The target is a RinA family phage transcriptional regulator from Lachnospiraceae, possibly one domain of the protein: MTDEKLKYFFSIYKEMAAQLEIWQKSAGYKGETDMPVELQIMAKRLDIMNICLKTLNKGELFLFTSHVINHNTWDETSKQIEEKWGNWNSRSERTLKRIQRGALLKMVDLINKAGADKIFE

The starting design is a helical minibinder of 83 residues: SDDEEEGIEFAMDVLNNLMKEILGLDLEDEDMIESRADIIEMIEQIMEMLKNGGDKDEIGEKLNKALSKADDLEDAYEEEQAQ

Predicted complex (target, then binder):
Amino acid sequence: MTDEKLKYFFSIYKEMAAQLEIWQKSAGYKGETDMPVELQIMAKRLDIMNICLKTLNKGELFLFTSHVINHNTWDETSKQIEEKWGNWNSRSERTLKRIQRGALLKMVDLINKAGADKIFE
Amino acid sequence: SDDEEEGIEFAMDVLNNLMKEILGLDLEDEDMIESRADIIEMIEQIMEMLKNGGDKDEIGEKLNKALSKADDLEDAYEEEQAQ
């Protein structure tokens, strides 16, 4: 697992979660009983990603959710930080990128150490 | 409030991560080594202000100055490595 690859999967996090939820709610209507293999893999990826998110501190999680998962620009993410924690916590884009990198590297290390990286191939 | 405590934690985590980052630079230039020592002293002062309930606007300004100095140090280091 690399930080770029993990960032990509978090960038499509909501789409993956929505596809699973749509399948789950429509399976009985369509007469489907078994989840397709593609969705089974997606569910495993989301489970691992959710475990990783729990290892982030509150600041990292807030920033990562805003910028990577919700696709807010750095300016929008910075404004949200200021609204939540005050203007004295206003940080440059470069600093916010530094925090994002630290969060990604922590989660990448966790996945690789656990041998779970093959799920994302 | 919980948000106020979280804001203090956010600032502390920024300072801790910055400390680890600049200590990880393999500096040889004397001006860069001196710059790093100055930044470390700033980080320690800001951490003490946070622990003692210092003025938040003053803390925010000092923290941004320390981060800006660290950005400059990292830029100088990267330029040296590229030569």

The target site includes a loop running from W88 to R91, flanked by helices that carry K84 and W85 on one side and R94, T95, R98 and I99 on the other, with K58 nearby. All structures and binding effects here are model predictions, so experiments might show something different. Each step mutates the parent, meaning the best binder so far.

What happens to binding with L50Y and E74Q together? It likely drops sharply. Y50, in binder helix 2, rests on the target's W88 as leucine did. In helix 3, Q74 trades salt bridges to the target's R94 and R98 for one hydrogen bond to R98. Binder E78 picks up R94, but I59 and N64 lose their contacts. Either the lost charge or the bulkier ring could be responsible.

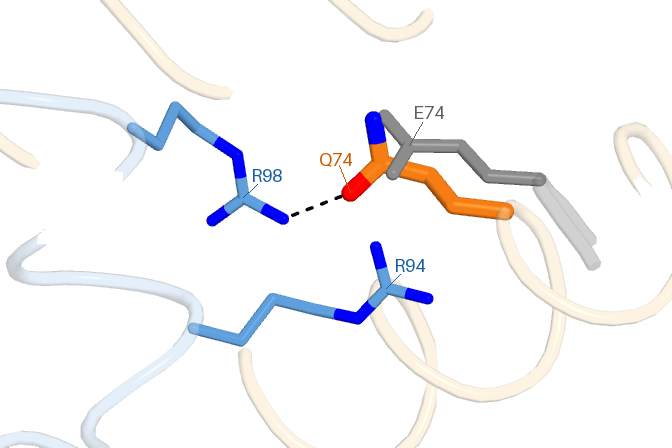
E74Q beside target R94 and R98, with the old side chain gray, the new one orange and target residues blue. The close-ups each come from a single predicted structure, whose polar contacts are dashed; the discussion ignores those that don't recur across predictions.

Does D3Y outperform the parent at binding? No, the two are predicted to perform alike, so the parent stays. Near the start of helix 1, a salt bridge to the target's K84 gives way to tyrosine packing against the same lysine, apparently an even exchange.

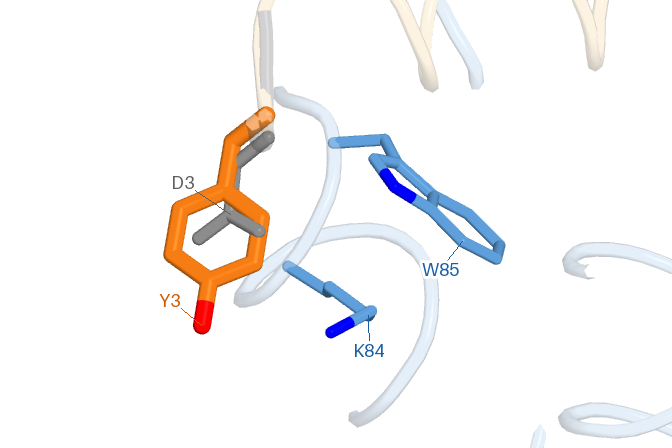
D3Y with target K84 and W85.

Would E21D improve, impair or maintain binding? It likely maintains it, and is not kept. The shorter acid in helix 1 still lies against the target's R98 and pairs with its charge, perhaps because arginine is flexible enough to cover the difference.

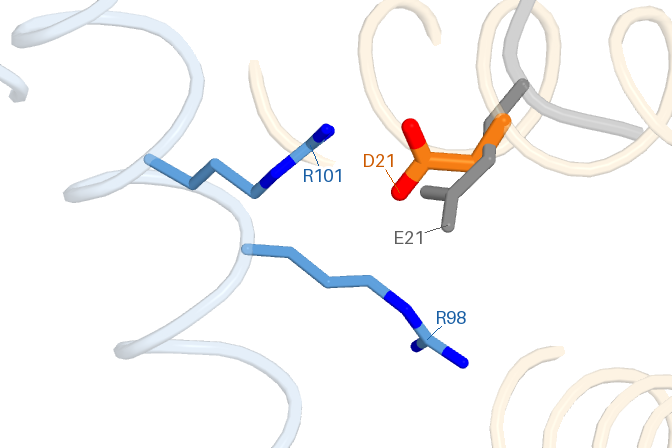
E21D with target R98 and R101.

Does L63D show enhanced affinity over the parent? No, predicted affinity is comparable, and leucine stays. This helix 3 position switches from packing on the target's R91 to forming a salt bridge with it. Binder F10, V14 and L18 gain packing, while N64 loses its hydrogen bonds to the target's S90 backbone and R91. The gains and losses may cancel.

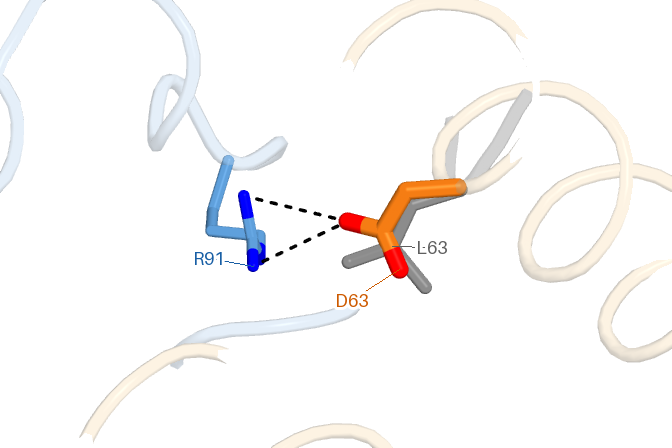
L63D with target R91.

Is L67F a tighter or a looser binder than the parent? Looser, by prediction. Phenylalanine in helix 3 packs on the target's T95, as leucine did. Binder V14, L18 and L63 add contacts, and N64 loses its bond to the target's S90. The ring may fit this spot less well, though the contacts give no clear reason.

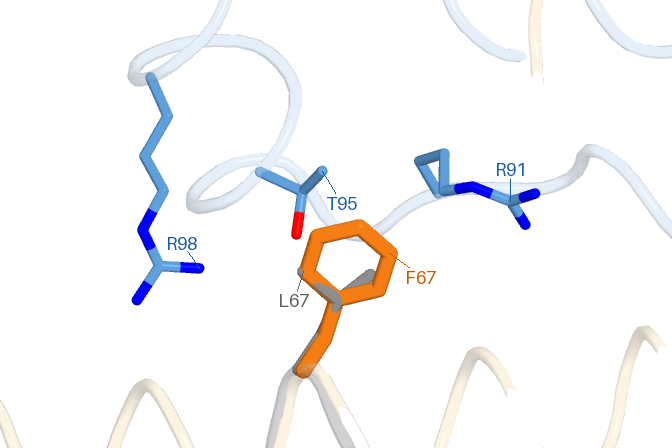
L67F with target R91, T95 and R98.

What happens to binding with G60A? It likely stays put, and the parent is retained. Glycine in helix 3 only grazes the target's W88 and R91, whereas alanine's methyl group packs on W88. Binder L18 gains a contact and N64 loses its bond to the target's S90. There seems to be room for a methyl, but little reward.

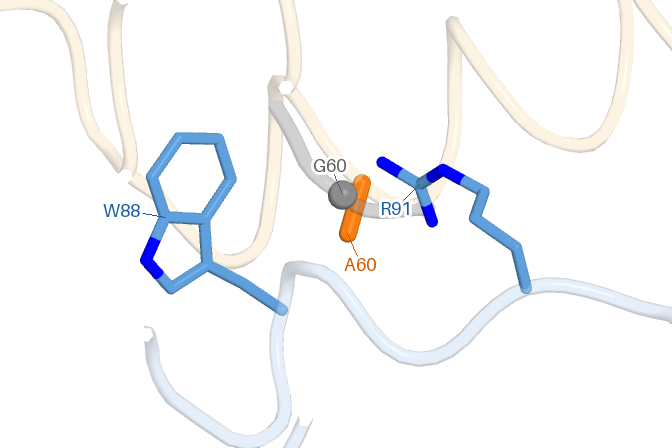
G60A with target W88 and R91.

Does L67Q outperform the parent? No, it is predicted to underperform. Glutamine keeps the packing on the target's T95 and adds a hydrogen bond to it, but binder N64 and D71 lose backbone-mediated hydrogen bonds to the target's S90 and R94. Together with L67F, this suggests that leucine's shape and nonpolar surface suit the spot better than a ring or an amide.

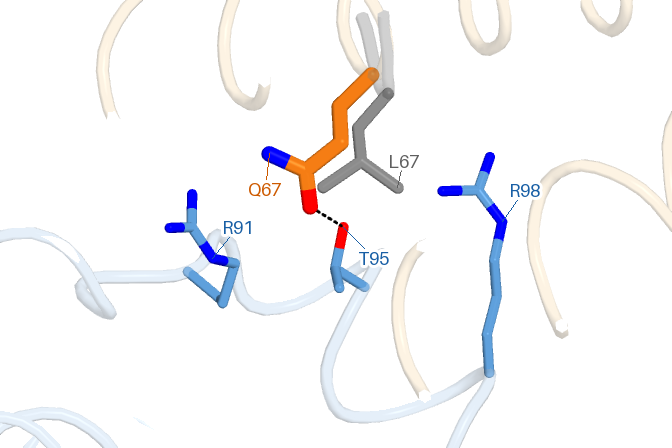
L67Q with target R91, T95 and R98.

Would N64S with D75S improve, impair or maintain binding? The pair likely impairs it severely. In helix 3, N64 hydrogen-bonds to the target's S90 and R91, and D75 forms a salt bridge with R94. Neither serine holds a steady contact, and binder D13 ends up near the target's like-charged E60. The serines are probably too short, though their separate costs are unknown.

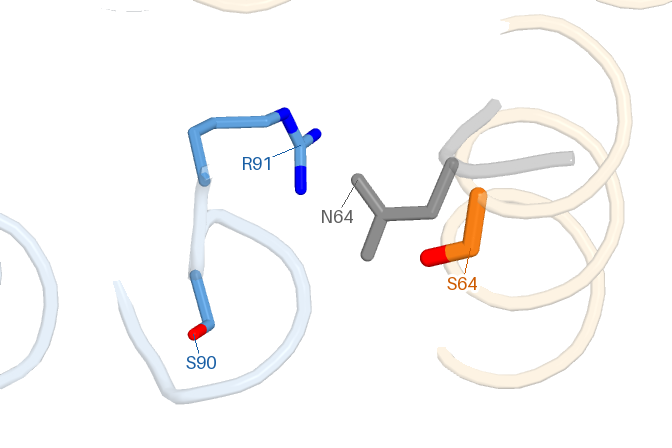
N64S with target S90 and R91.

Does K56G show enhanced affinity? No, predicted affinity is greatly diminished. The long lysine side chain in helix 3 lies against the target's W88, which glycine hardly reaches. Binder G7 and N64 also lose their hydrogen bonds to the target loop. Uncovering the tryptophan probably hurts, and glycine may loosen the helix as well.

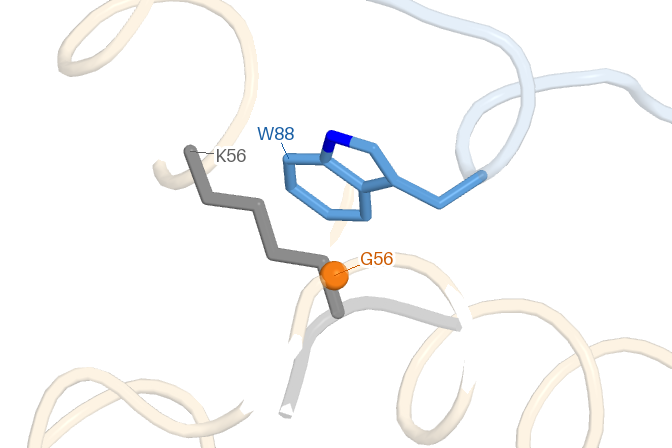
K56G with target W88.

Is I59F a tighter or a looser binder? Much looser, by prediction. The new ring in helix 3 still packs on the target's W88, and binder N64 loses both hydrogen bonds. Since L63D tolerates that same loss, a poor fit of the larger side chain against W88 may be the better explanation.

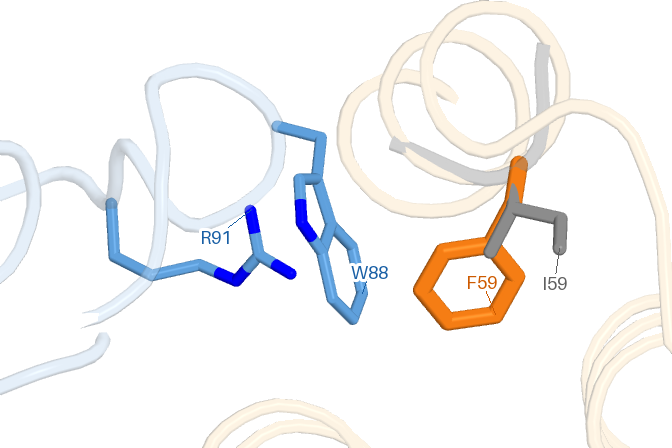
I59F with target W88 and R91.

What happens to binding with G7L? It likely falls steeply. Glycine in helix 1 makes a backbone hydrogen bond to the target's N89. Leucine replaces this with packing on W85 and W88, while binder D3 loses its salt bridge, E6 a hydrogen bond and I8 its packing. The added bulk probably keeps the helix from sitting close to the target.

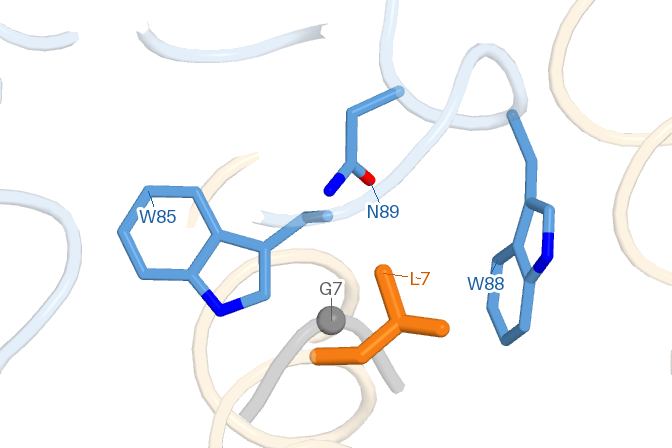
G7L with target W85, W88 and N89.

Does I59D outperform the parent? No, it is predicted to underperform badly. Aspartate gives up isoleucine's packing on the target's W88 and finds no lasting contact, and binder D13 approaches the target's acidic E60. With both an acid and a ring faring poorly, position 59 appears to need a medium-sized aliphatic side chain.

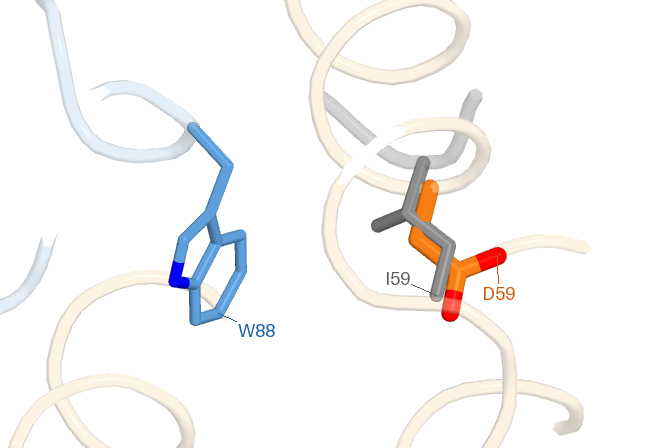
I59D with target W88.

Would G7I with E74D improve, impair or maintain binding? The pair likely impairs it severely. The parent's G7 bonds to the target's N89, and its E74 pairs with R94 and R98. The variant has no reliable predicted placement, so its contacts cannot be read. Crowding at position 7 would agree with G7L, but the shorter acid may also contribute.

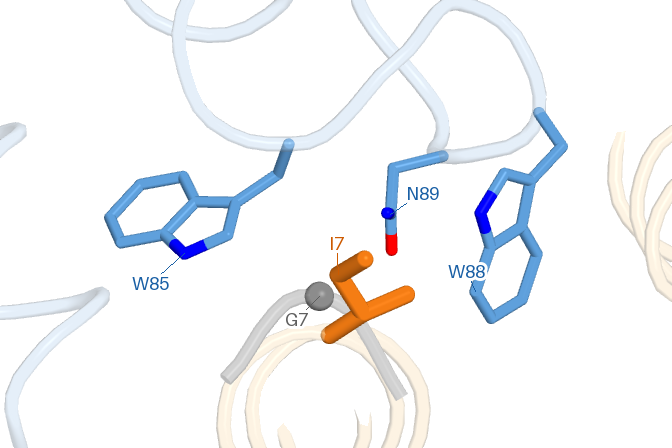
G7I with target W85, W88 and N89.

Does E6Q with L50G show enhanced affinity? No, predicted affinity is diminished. E6, in helix 1, has salt bridges to the target's K58 and K84, packing on K58 and W85, and a hydrogen bond to W85. Glutamine merely brushes K84 and W85. Glycine at 50 also withdraws from the target's W88, so either loss could account for the decline.

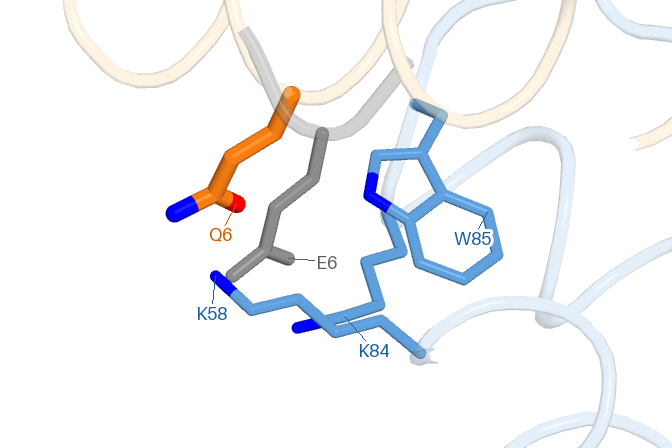
E6Q with target K58, K84 and W85.

Is D13Y a tighter or a looser binder? Looser, by prediction. Aspartate in helix 1 scarcely meets the target's N57, whereas tyrosine hydrogen-bonds to E60 and packs on E60 and I99. Across the interface, binder N64 loses its hydrogen bonds and L67 leaves the target's T95. The ring may win its contacts by shifting how helix 3 sits.

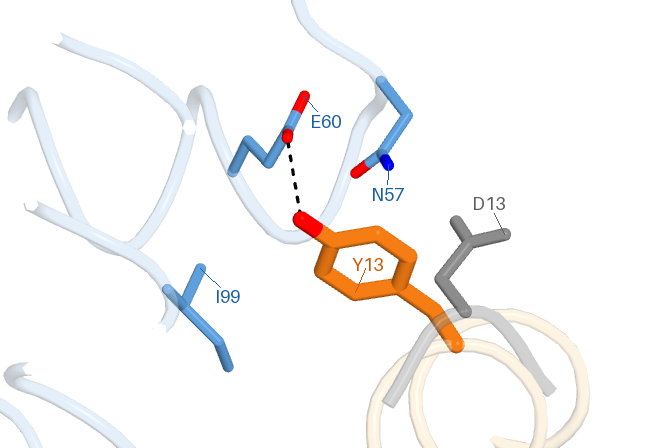
D13Y with target N57, E60 and I99.

What happens to binding with E6W and D71N together? It likely drops a long way. W6 keeps the packing on the target's K58 and W85 without the polar bonds. In helix 3, N71 turns salt bridges with the target's R94 and R98 into hydrogen bonds, and binder D3 loses its salt bridge too. Removing two acids opposite a basic surface is a plausible cause, but the mutations are not tested separately.

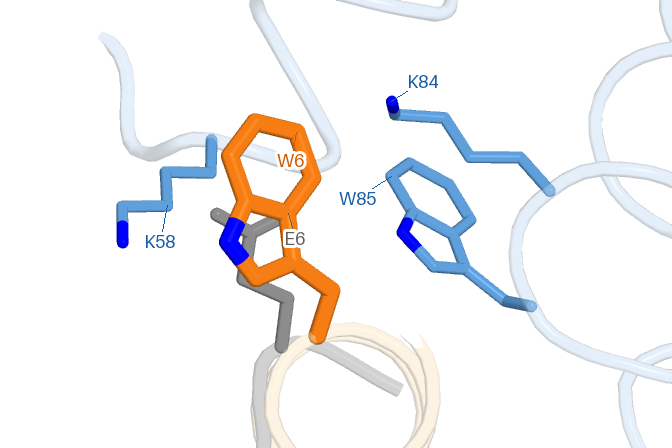
E6W with target K58, K84 and W85.

Does L63I outperform the parent? Yes, it is predicted to, and it becomes the new parent. Isoleucine packs on the target's R91 just as leucine did, and binder F10 loses its contact with the target's I99. These contacts do not explain the gain, though branching closer to the backbone may give a better fit.

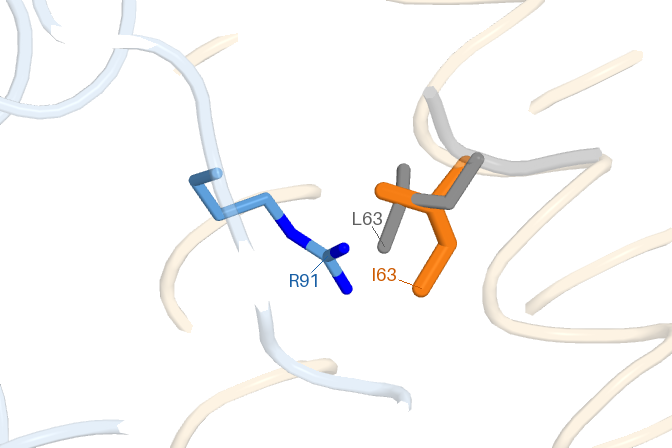
L63I with target R91.

Would D3H with I63R improve, impair or maintain binding? The pair likely impairs it severely, and the L63I parent stays. In that parent, D3 only skims the target's K84 and W85, while I63 packs on R91. The variant cannot be placed with confidence. Position 3 has already accepted tyrosine, so repulsion between the new arginine and the target's R91 is the likelier cause, though this is unproven.

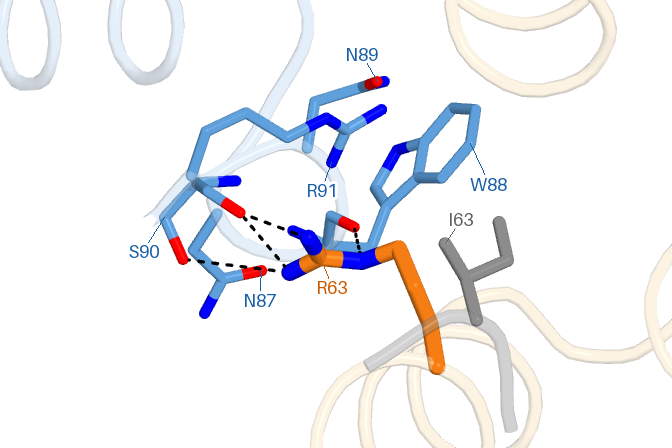
I63R with target N87, W88, N89, S90 and R91.

Does E6H with E21F show enhanced affinity? Yes, predicted affinity is enhanced, and both mutations are carried forward. H6 gives up glutamate's bonds and only lightly touches the target's W85, but binder E9 takes over the salt bridge to K58, and D13 hydrogen-bonds to that lysine's backbone. F21 loses the salt bridge that this parent's E21 makes with the target's R101, and still packs on R98. An aromatic ring can stack well on arginine, but neither mutation can be credited alone.

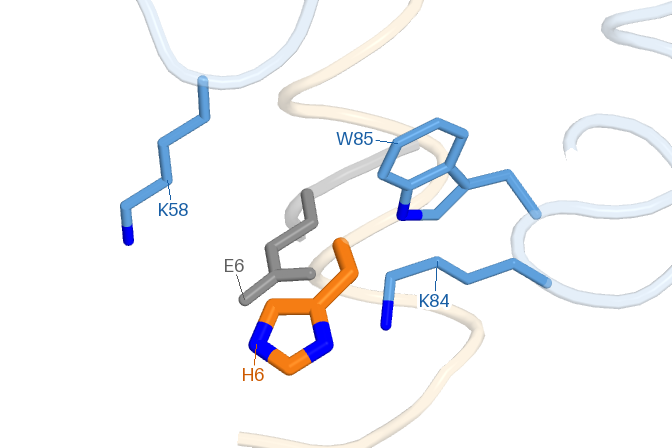
E6H with target K58, K84 and W85.

The best design overall carries E6H, E21F and L63I, and is predicted to bind better than the start through a confidently modelled interface: SDDEEHGIEFAMDVLNNLMKFILGLDLEDEDMIESRADIIEMIEQIMEMLKNGGDKDEIGEKINKALSKADDLEDAYEEEQAQ

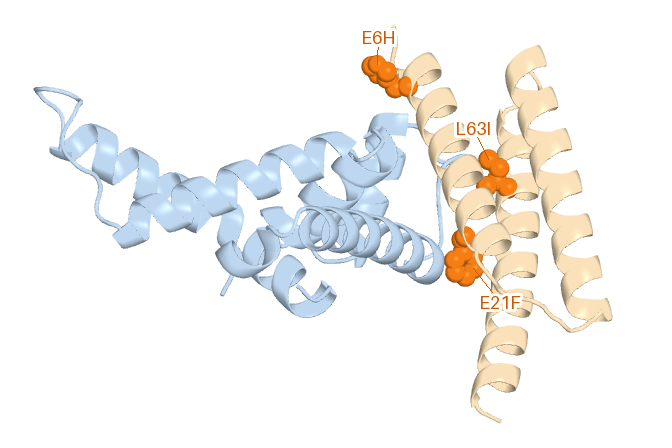
The final complex, with the target pale blue, the binder pale orange and side chains that differ from the start as orange spheres.

The predictions favor a binder that closely surrounds the target's W88, using A11, L50, the long side chain of K56 and an aliphatic I59. Glycine at binder position 7 appears to let helix 1 approach the target's N89, while F10 packs among the target's G59, I81, W85 and N89. Along helix 3, the preferred residues are isoleucine at 63 against the target's R91 and leucine at 67 against T95, with N64 supplying a hydrogen bond to R91.

The target's R94 and R98 seem to want the binder's acidic D71, E74 and D75, although these are only changed in paired mutations. Binder positions 3 and 60 allow some variation. The acids at 6 and 21 can give way together to histidine and phenylalanine, with E9 then pairing with the target's K58.

The predictions argue against bulk at binder position 7, glycine at 56, a ring or an acid at 59, a ring or an amide at 67, tyrosine at 13 and, less certainly, a positive charge at 63.